Engineer: This site poses a mixed chemical problem. Exposed strands offer backbone to pair with and a greasy, aromatic surface to cover, while charged residues of both signs sit around them. A binder has to satisfy all of that at once. The target is a DUF5110 domain-containing protein from Rhabditida, and the binder is a 92-residue minibinder.

Target sequence: MREDPITLYIATNAKGDFANGTIYLDDGETYSYKKGEYAYWGIIFKKEHDYLHTIINKNLDKKGTLDSDIQIDKIIIRGAKFYPRTAHIYLDDFNPEPLDFEHDRETHVMEIKSPNAYITRDFRIDLHS

Starting binder: QEPPYLGLILAFRPDGDPLVDFNFYDDLNLRLYRERAGDDPETLLEFNDASYEENKKEIREIFSEPATEEKYERFMERFDEQYERFRERLSQ

The predicted pose of the binder on its target:
Amino acid sequence: MREDPITLYIATNAKGDFANGTIYLDDGETYSYKKGEYAYWGIIFKKEHDYLHTIINKNLDKKGTLDSDIQIDKIIIRGAKFYPRTAHIYLDDFNPEPLDFEHDRETHVMEIKSPNAYITRDFRIDLHS
Amino acid sequence: QEPPYLGLILAFRPDGDPLVDFNFYDDLNLRLYRERAGDDPETLLEFNDASYEENKKEIREIFSEPATEEKYERFMERFDEQYERFRERLSQ
Repeated sequence: MREDPITLYIATNAKGDFANGTIYLDDGETYSYKKGEYAYWGIIFKKEHDYLHTIINKNLDKKGTLDSDIQIDKIIIRGAKFYPRTAHIYLDDFNPEPLDFEHDRETHVMEIKSPNAYITRDFRIDLHS
Repeated sequence: QEPPYLGLILAFRPDGDPLVDFNFYDDLNLRLYRERAGDDPETLLEFNDASYEENKKEIREIFSEPATEEKYERFMERFDEQYERFRERLSQ
């Protein structure tokens, strides 16, 4: 059975050009960390150019080999002071898939819908303005 | 003047549990701080202190739903511990 999906919250810096965070997961057992039964991933939101912002997930500790079926079912960006026209996710380097999103220009809150990316796998989301 | 801070990303299960361990990997954060604020220890501490204050505001907003208040308090305890440990590291 799949575990329940998660929500990813991004609160940008004042310029709206950066944010970072980590995801840690283990199987809840006392000795999981010593056995490498954990996952430690880093997520970075970054303004690459005036026309491109990215969200990238990368493995921070390859000794943690836990592979999870937890997916991201939405991403909320607070401080989205940019105005993308399209959003795409790359689960590999070659096959982007489009993503739906909503953007409240009054509050600068953006919601990216159903990226369905796994938290223990590489991905990149491109937000083109 | 915009405050010098990094911004924050948090992941939450549907019940409001965060998927983070603040004690686990400080080296990435140190590198990102240096990329944004430079290598001067006084400047790094100032950047870290400003980031802490701004991140507290955003964390409160994320935990604004009533069902997460107890989890907010437990999260902030760990966040404050990480802040103090990281601050000490920056001063070395």

Analyst: No measured affinities support anything said here about binding; structures and outcomes alike are computed. In the starting model, binder strand residues Leu8 to Phe12 pair through their backbones with target strands, and Ile9 packs among target Leu8, Ile10, Ala19, Ile43 and Ile44. Around that core, binder Arg13 pairs with target Glu3, Arg36 with Asp17, and Glu58 with Arg78.

Engineer: Start in the middle of the binder's strand. Is binding impaired by L10P?

Analyst: Yes, badly impaired, by prediction, so the starting design remains the parent. Leu10 shares a backbone-to-backbone hydrogen bond with target Tyr9. Pro10 only packs against Tyr9, and Phe12's backbone bond with target Thr7 disappears too. The likely reason is that proline has no backbone N-H to give to strand pairing.

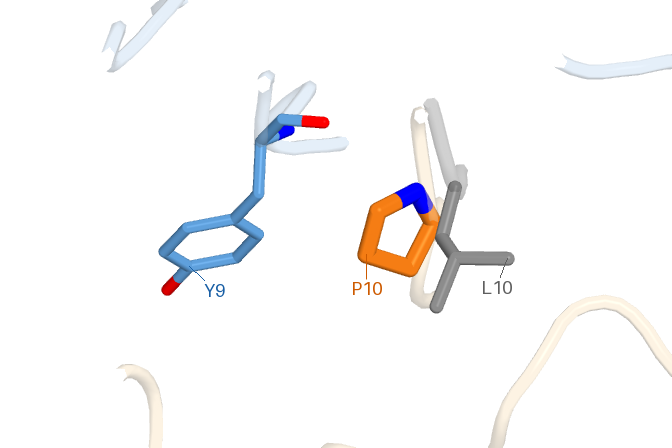
Close-up of L10P, with the old side chain in gray, the new one in orange and target Tyr9 in blue. Only one of the repeated predictions is pictured each time, with dashes for its possible hydrogen bonds; the text counts only contacts that most of the models share.

Engineer: Next, two neighboring loop positions and one on the second helix. Does F24I+Y25N+E61Q reduce the binder's affinity for the target?

Analyst: Yes, the predicted reduction is large, and the parent stays. In the parent, Phe24 packs on target Tyr33 and Tyr40, Tyr25's backbone hydrogen-bonds to Tyr40, and Glu61 lies against Arg78. The mutant has no reliable modelled placement, so its new contacts can't be read. Losing an aromatic ring beside two tyrosines may contribute, but the three mutations can't be separated.

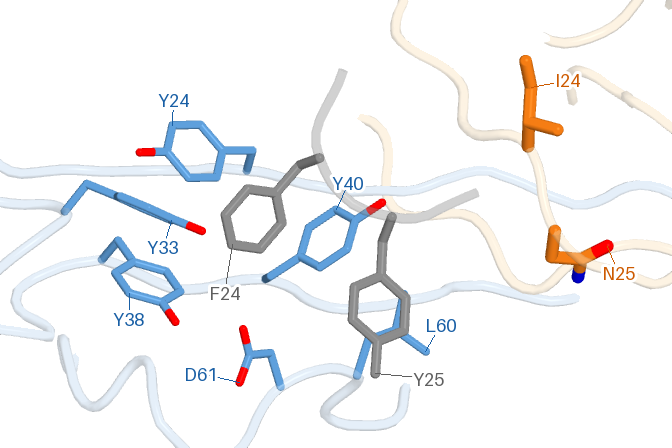
Close-up of F24I and Y25N, laid onto the earlier design's pose, near target Tyr24, Tyr33, Tyr38 and Tyr40.

Engineer: Now both helices. For the N29D+L32E+I62A mutant, which way does binding to the target move?

Analyst: Downward: binding is predicted to deteriorate, and the parent is kept. On the first helix, Asn29 hydrogen-bonds to target Asn20 and Leu32 packs on Phe18 and Asn20. Asp29 makes no lasting contact, and Glu32 only grazes Lys46. On the second helix, Ala62 still reaches Tyr9, as Ile62 does. A plausible cause is the charge placed where leucine had covered Phe18, though the mutations arrive together.

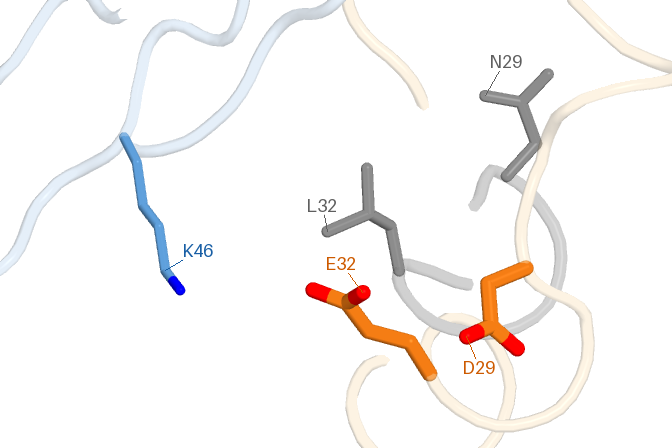
Close-up of N29D and L32E, with the old binder laid onto the new pose, near target Lys46.

Engineer: Is binding enhanced by the L8Y+D21S+L28E mutant, which touches the strand, a loop and the first helix?

Analyst: No, it is predicted to be strongly diminished; the parent is unchanged. Tyr8 keeps Leu8's backbone bond with target Ala11 and adds packing there. Ser21 trades Asp21's packing on Tyr24 for a backbone bond with Thr22. Glu28, however, loses Leu28's contact with target Leu60. Swapping a greasy side chain for a charged one there is a likely part of the cost, but not an isolated one.

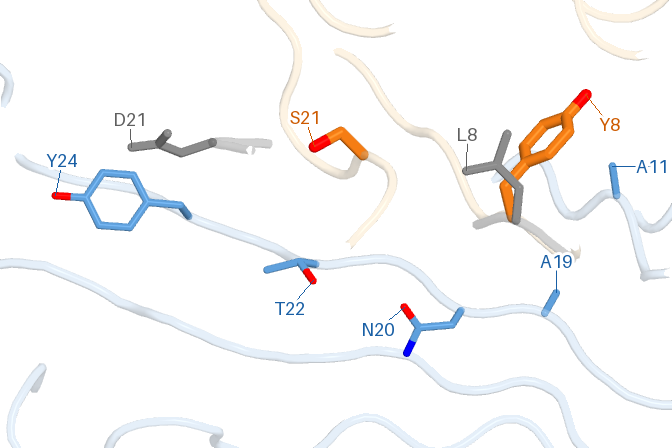
Close-up of L8Y and D21S, with target Ala11, Ala19, Asn20, Thr22 and Tyr24.

Engineer: Three loop positions now. Would E2D+R13L+D21S likely compromise the binder's hold?

Analyst: Yes, the hold is expected to weaken, so the parent stands. Asp2 makes only slight contact with target Ala14 and Lys15, where Glu2 packs on both. Leu13 gives up Arg13's salt bridge with Glu3 for a faint touch on Ile70. Ser21 again exchanges packing on Tyr24 for a backbone bond with Thr22. The lost charge pair at position 13 may matter most, but this mutant can't prove it.

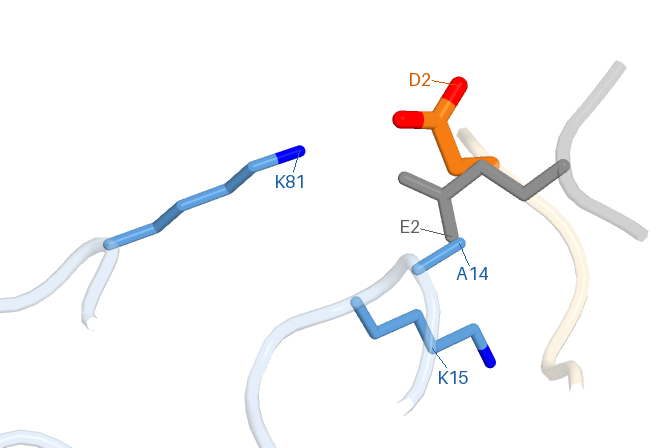
Close-up of E2D, with target Ala14, Lys15 and Lys81.

Engineer: Position 46 lies on the second helix. Is binding impaired by E46R?

Analyst: Not at all; it is predicted to improve, and this mutant becomes the parent. Neither Glu46 nor Arg46 has a lasting target contact. Elsewhere, Asp21's backbone gains a hydrogen bond to target Thr22, while Tyr5 loses its side-chain bond to the backbone of Ala14. These mixed shifts don't explain the gain.

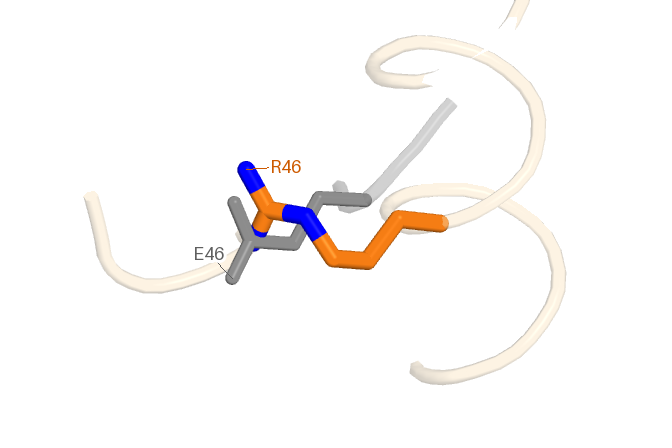
Close-up of E46R, with no target residue close enough to be drawn.

Engineer: With Arg46 in place, does L6F, in the loop before the strand, reduce affinity?

Analyst: No, it is predicted to raise it, and Phe6 joins the parent. Both Leu6 and Phe6 pack on target Phe18. The larger aromatic side chain probably suits that aromatic neighbor better. Binder Phe24 also comes to pack on Tyr24, although Asp21's new bond to Thr22 is lost again.

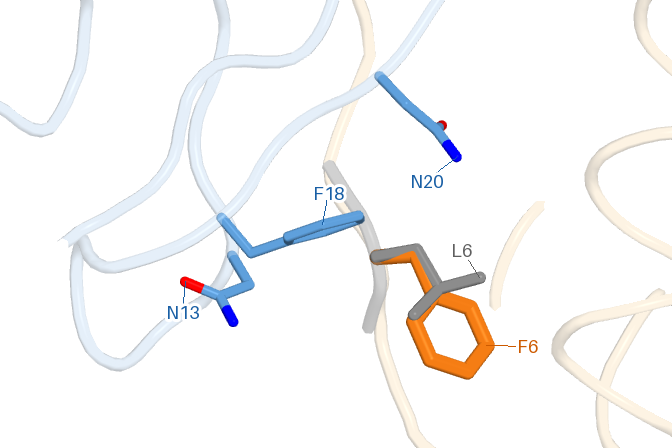
Close-up of L6F, with target Asn13, Phe18 and Asn20.

Engineer: For the A11V+F12Y+P14V mutant, at the end of the strand and just beyond it, what is the direction of change?

Analyst: Downward, by prediction; the parent holds. Val11 keeps target Ile23 and adds Ile119, and Tyr12 keeps Phe12's backbone bond with Thr7 and its packing on Tyr9. Val14, though, only brushes Pro5, where Pro14 packs on target Asp4 and Pro5. Binder Leu19 also loses both its packing on Ile23 and its backbone bond with Tyr24. That loss may outweigh the added greasy contact, but no single mutation can be blamed.

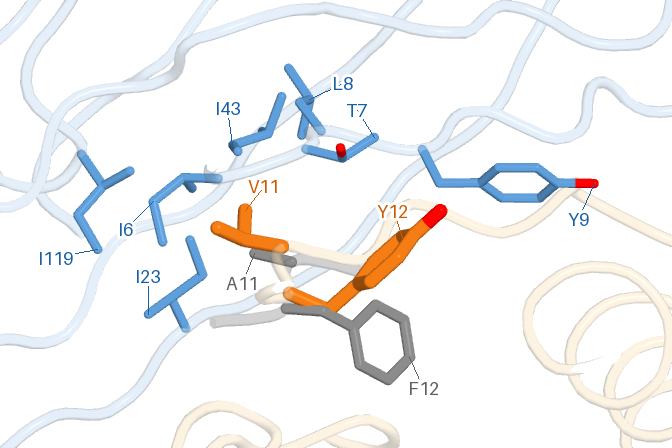
Close-up of A11V and F12Y, with target Thr7, Tyr9, Ile23 and Ile119 among the residues drawn.

Engineer: Is binding enhanced by F6L+R13K+L28S, which includes a return to leucine at position 6?

Analyst: No, it is predicted to be greatly diminished, and the parent stays. Leu6 touches Phe18 only lightly, where Phe6 packs on it. Lys13 keeps the positive charge but not Arg13's salt bridge with target Glu3. Ser28 drops Leu28's packing on Asn20 for a slight contact with Leu60. Reduced greasy cover at positions 6 and 28 is a reasonable suspect, with the shares unknown.

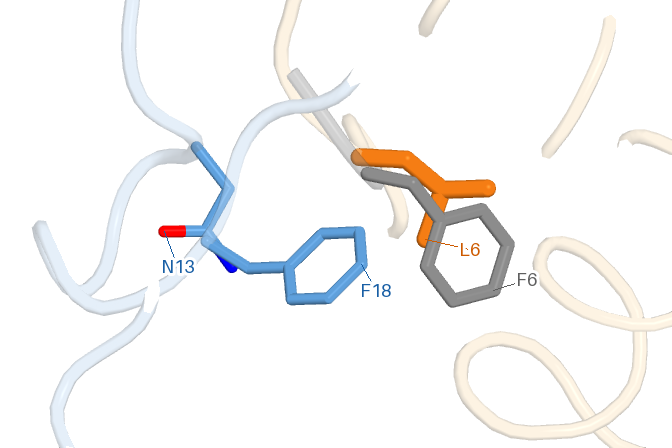
Close-up of F6L, with target Asn13 and Phe18.

Engineer: Back to the strand, with one loop mutation. Would L8V+L10F+D21S likely compromise the hold?

Analyst: Yes, severely, according to the prediction; the parent is retained. Val8 and Phe10 keep the backbone bonds with target Ala11 and Tyr9, and Phe10 adds packing on Tyr9. Ser21 swaps contact with Tyr24 for a backbone bond with Thr22. Meanwhile Phe12 loses its backbone bond with Thr7, which may be part of the problem. The contacts don't fully account for so large a drop.

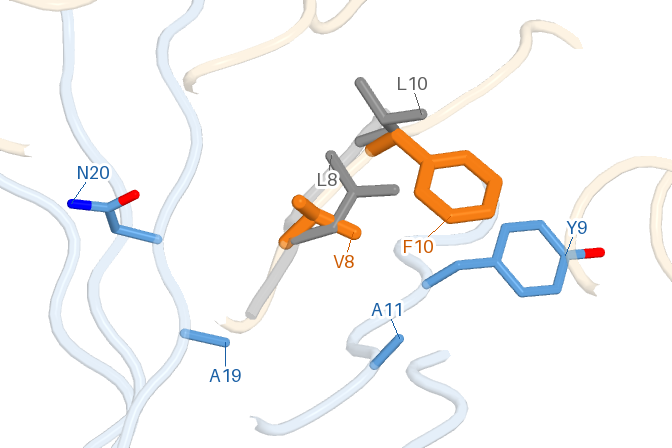
Close-up of L8V and L10F, with target Tyr9, Ala11, Ala19 and Asn20.

Engineer: Is binding impaired by P4D+L28F+P66V, spread over the first loop and both helices?

Analyst: Not at all; it is predicted to be enhanced, and all three mutations enter the parent. Pro4 has no lasting contact, whereas Asp4 forms a salt bridge with target Lys15. Phe28 packs on Ile44 and Leu60, where Leu28 packs on Asn20. Val66 reaches Tyr9, which Pro66 doesn't. New charge pairing and greasy cover fit the gain, but the credit can't be divided.

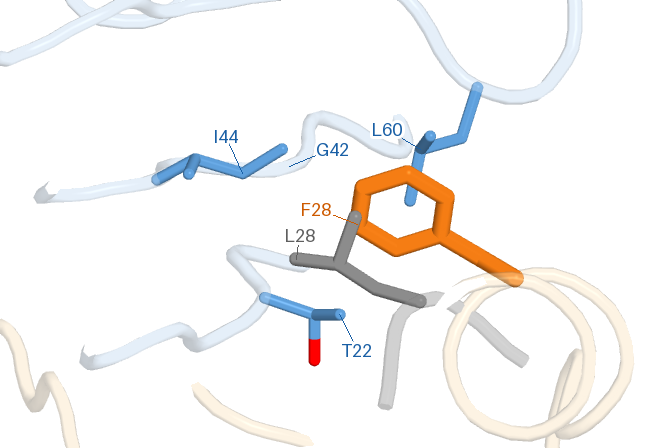
Close-up of L28F, with the old binder laid onto the new pose, near target Thr22, Gly42, Ile44 and Leu60.

Engineer: Does F24M, back in the loop, reduce affinity?

Analyst: No, it is predicted to leave it about as it is, so the parent keeps Phe24. Met24 packs on target Tyr24, as Phe24 does, and adds Tyr33, Tyr40 and a backbone hydrogen bond to Tyr40. Why those extra contacts bring no predicted gain isn't clear from the model.

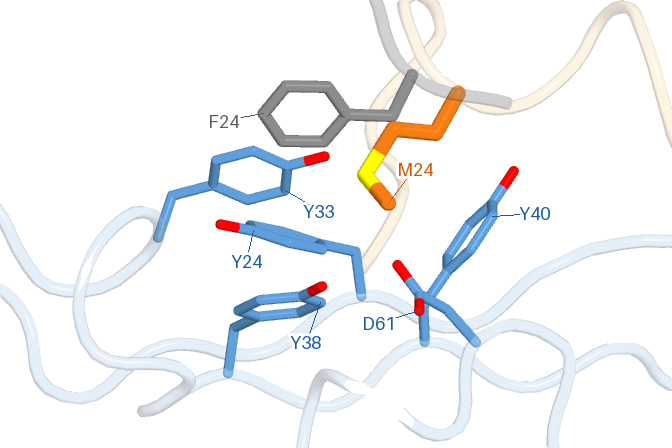
Close-up of F24M, with target Tyr24, Tyr33, Tyr38 and Tyr40 among the residues drawn.

Engineer: For the L19A mutant, in the loop after the strand, which direction does binding take?

Analyst: Downward, by prediction, and the parent stays. Leu19 packs on target Ile23 and Leu25 and shares a backbone bond with Tyr24. Ala19 holds none of these. Its side chain is probably too small to cover the greasy patch.

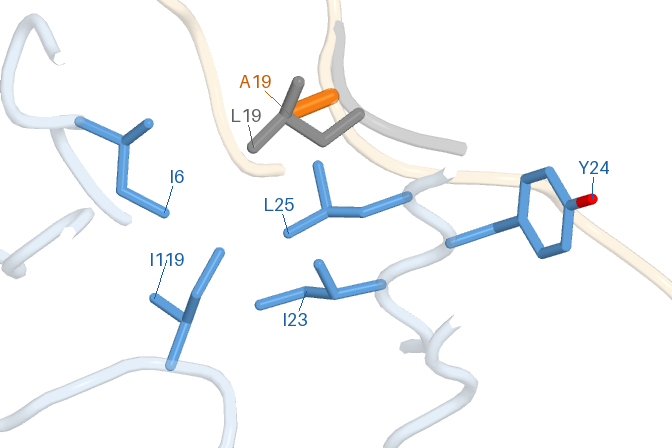
Close-up of L19A, with target Ile6, Ile23, Tyr24, Leu25 and Ile119.

Engineer: Is binding enhanced by E61S, on the second helix?

Analyst: No, it is predicted to be diminished; the parent is kept. Glu61 only skims target Arg78, while Ser61 hydrogen-bonds to it. The new bond doesn't rescue the mutant, perhaps because serine lacks the negative charge that suits an arginine. Binder Asp4 also loses its salt bridge with Lys15.

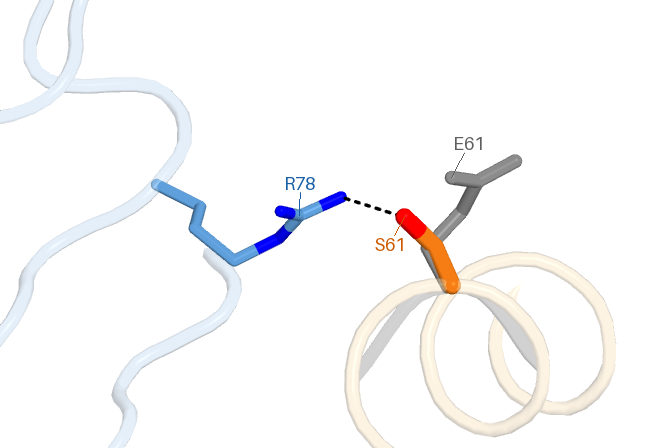
Close-up of E61S, with target Arg78.

Engineer: Would R36S, on the first helix, likely compromise the hold?

Analyst: Yes, and the predicted loss is large, so Arg36 stays in the parent. Arg36 forms a salt bridge with target Asp17, despite lying near the like-charged Lys15. Ser36 has no steady contact. Losing the charge pair with Asp17 is the likeliest cause.

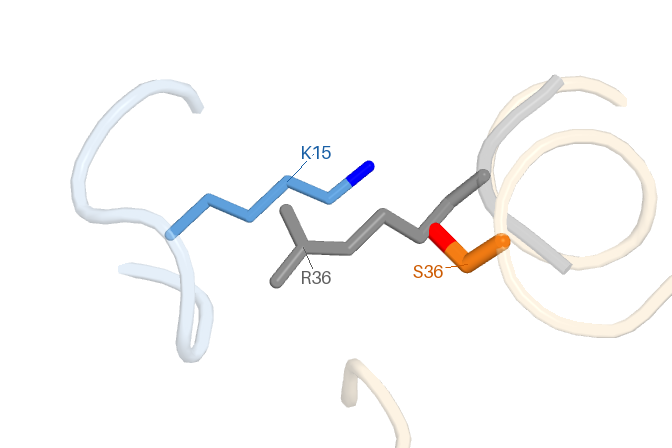
Close-up of R36S, with the old binder laid onto the new pose, near target Lys15.

Engineer: Three aromatic replacements next. Is binding impaired by F12Y+L19F+Y25W?

Analyst: Yes, heavily, by prediction; the parent remains. Tyr12 keeps Phe12's contacts with Thr7 and Tyr9. Phe19 packs on target Ile6, Ile23, Leu25 and Ile70, yet loses Leu19's backbone bond with Tyr24. Trp25 loses Tyr25's backbone bond to Tyr40. Those two missing bonds may outweigh the extra greasy contact, though the mutations aren't tested apart.

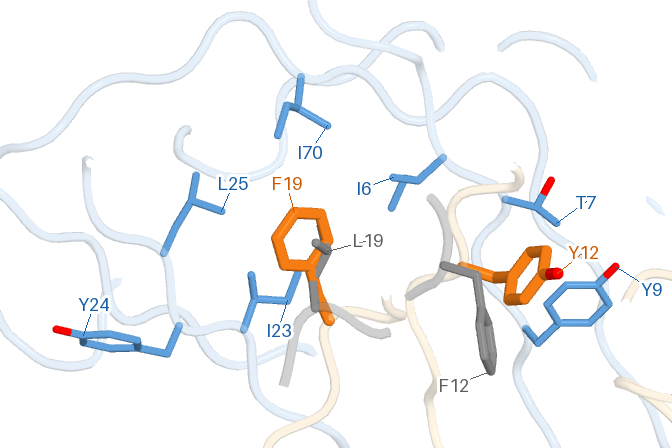
Close-up of F12Y and L19F, with target Thr7, Tyr9, Ile23 and Leu25 among the residues drawn.

Engineer: Last, does R13G, just past the strand, reduce affinity?

Analyst: Yes, it is predicted to reduce it, and the parent stands. Arg13 forms a salt bridge with target Glu3; Gly13 barely meets Pro5 and Ile6. Glycine has no charged side chain to answer the glutamate, which probably explains the loss.

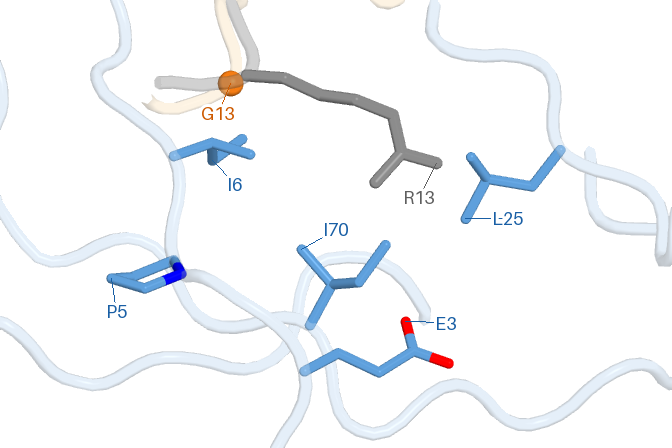
Close-up of R13G, with target Glu3, Pro5, Ile6, Leu25 and Ile70.

Engineer: Which design is best overall, then?

Analyst: The parent carrying P4D, L6F, L28F, E46R and P66V, predicted to bind far better than the starting design.

Final binder: QEPDYFGLILAFRPDGDPLVDFNFYDDFNLRLYRERAGDDPETLLRFNDASYEENKKEIREIFSEVATEEKYERFMERFDEQYERFRERLSQ

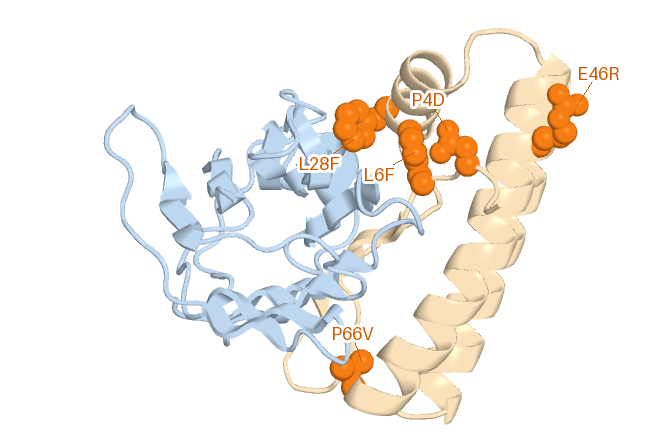
The whole final complex, target in pale blue and binder in pale orange, with the side chains that differ from the start as orange spheres.

Engineer: So what does this target want from a binder?

Analyst: The predictions favor an unbroken strand from Leu8 to Phe12, with no proline at position 10. They favor greasy side chains over the target's greasy surface: phenylalanine at 6 against Phe18, and leucine at 19 against Ile23 and Leu25. At 28, phenylalanine appears in a favorable combination, while glutamate and serine appear only in poor ones. Position 24 accepts phenylalanine or methionine equally.

Charges should face their opposites: Arg13 toward Glu3, Arg36 toward Asp17 and, more tentatively, Asp4 toward Lys15. Glutamate at 61, near Arg78, is favored over serine. What to avoid is trimming Leu19 or removing either arginine. Asp21 is best left alone for now, since serine there appears only in weaker mutants, though never by itself. Arg46 is favored too, for reasons the contacts don't show.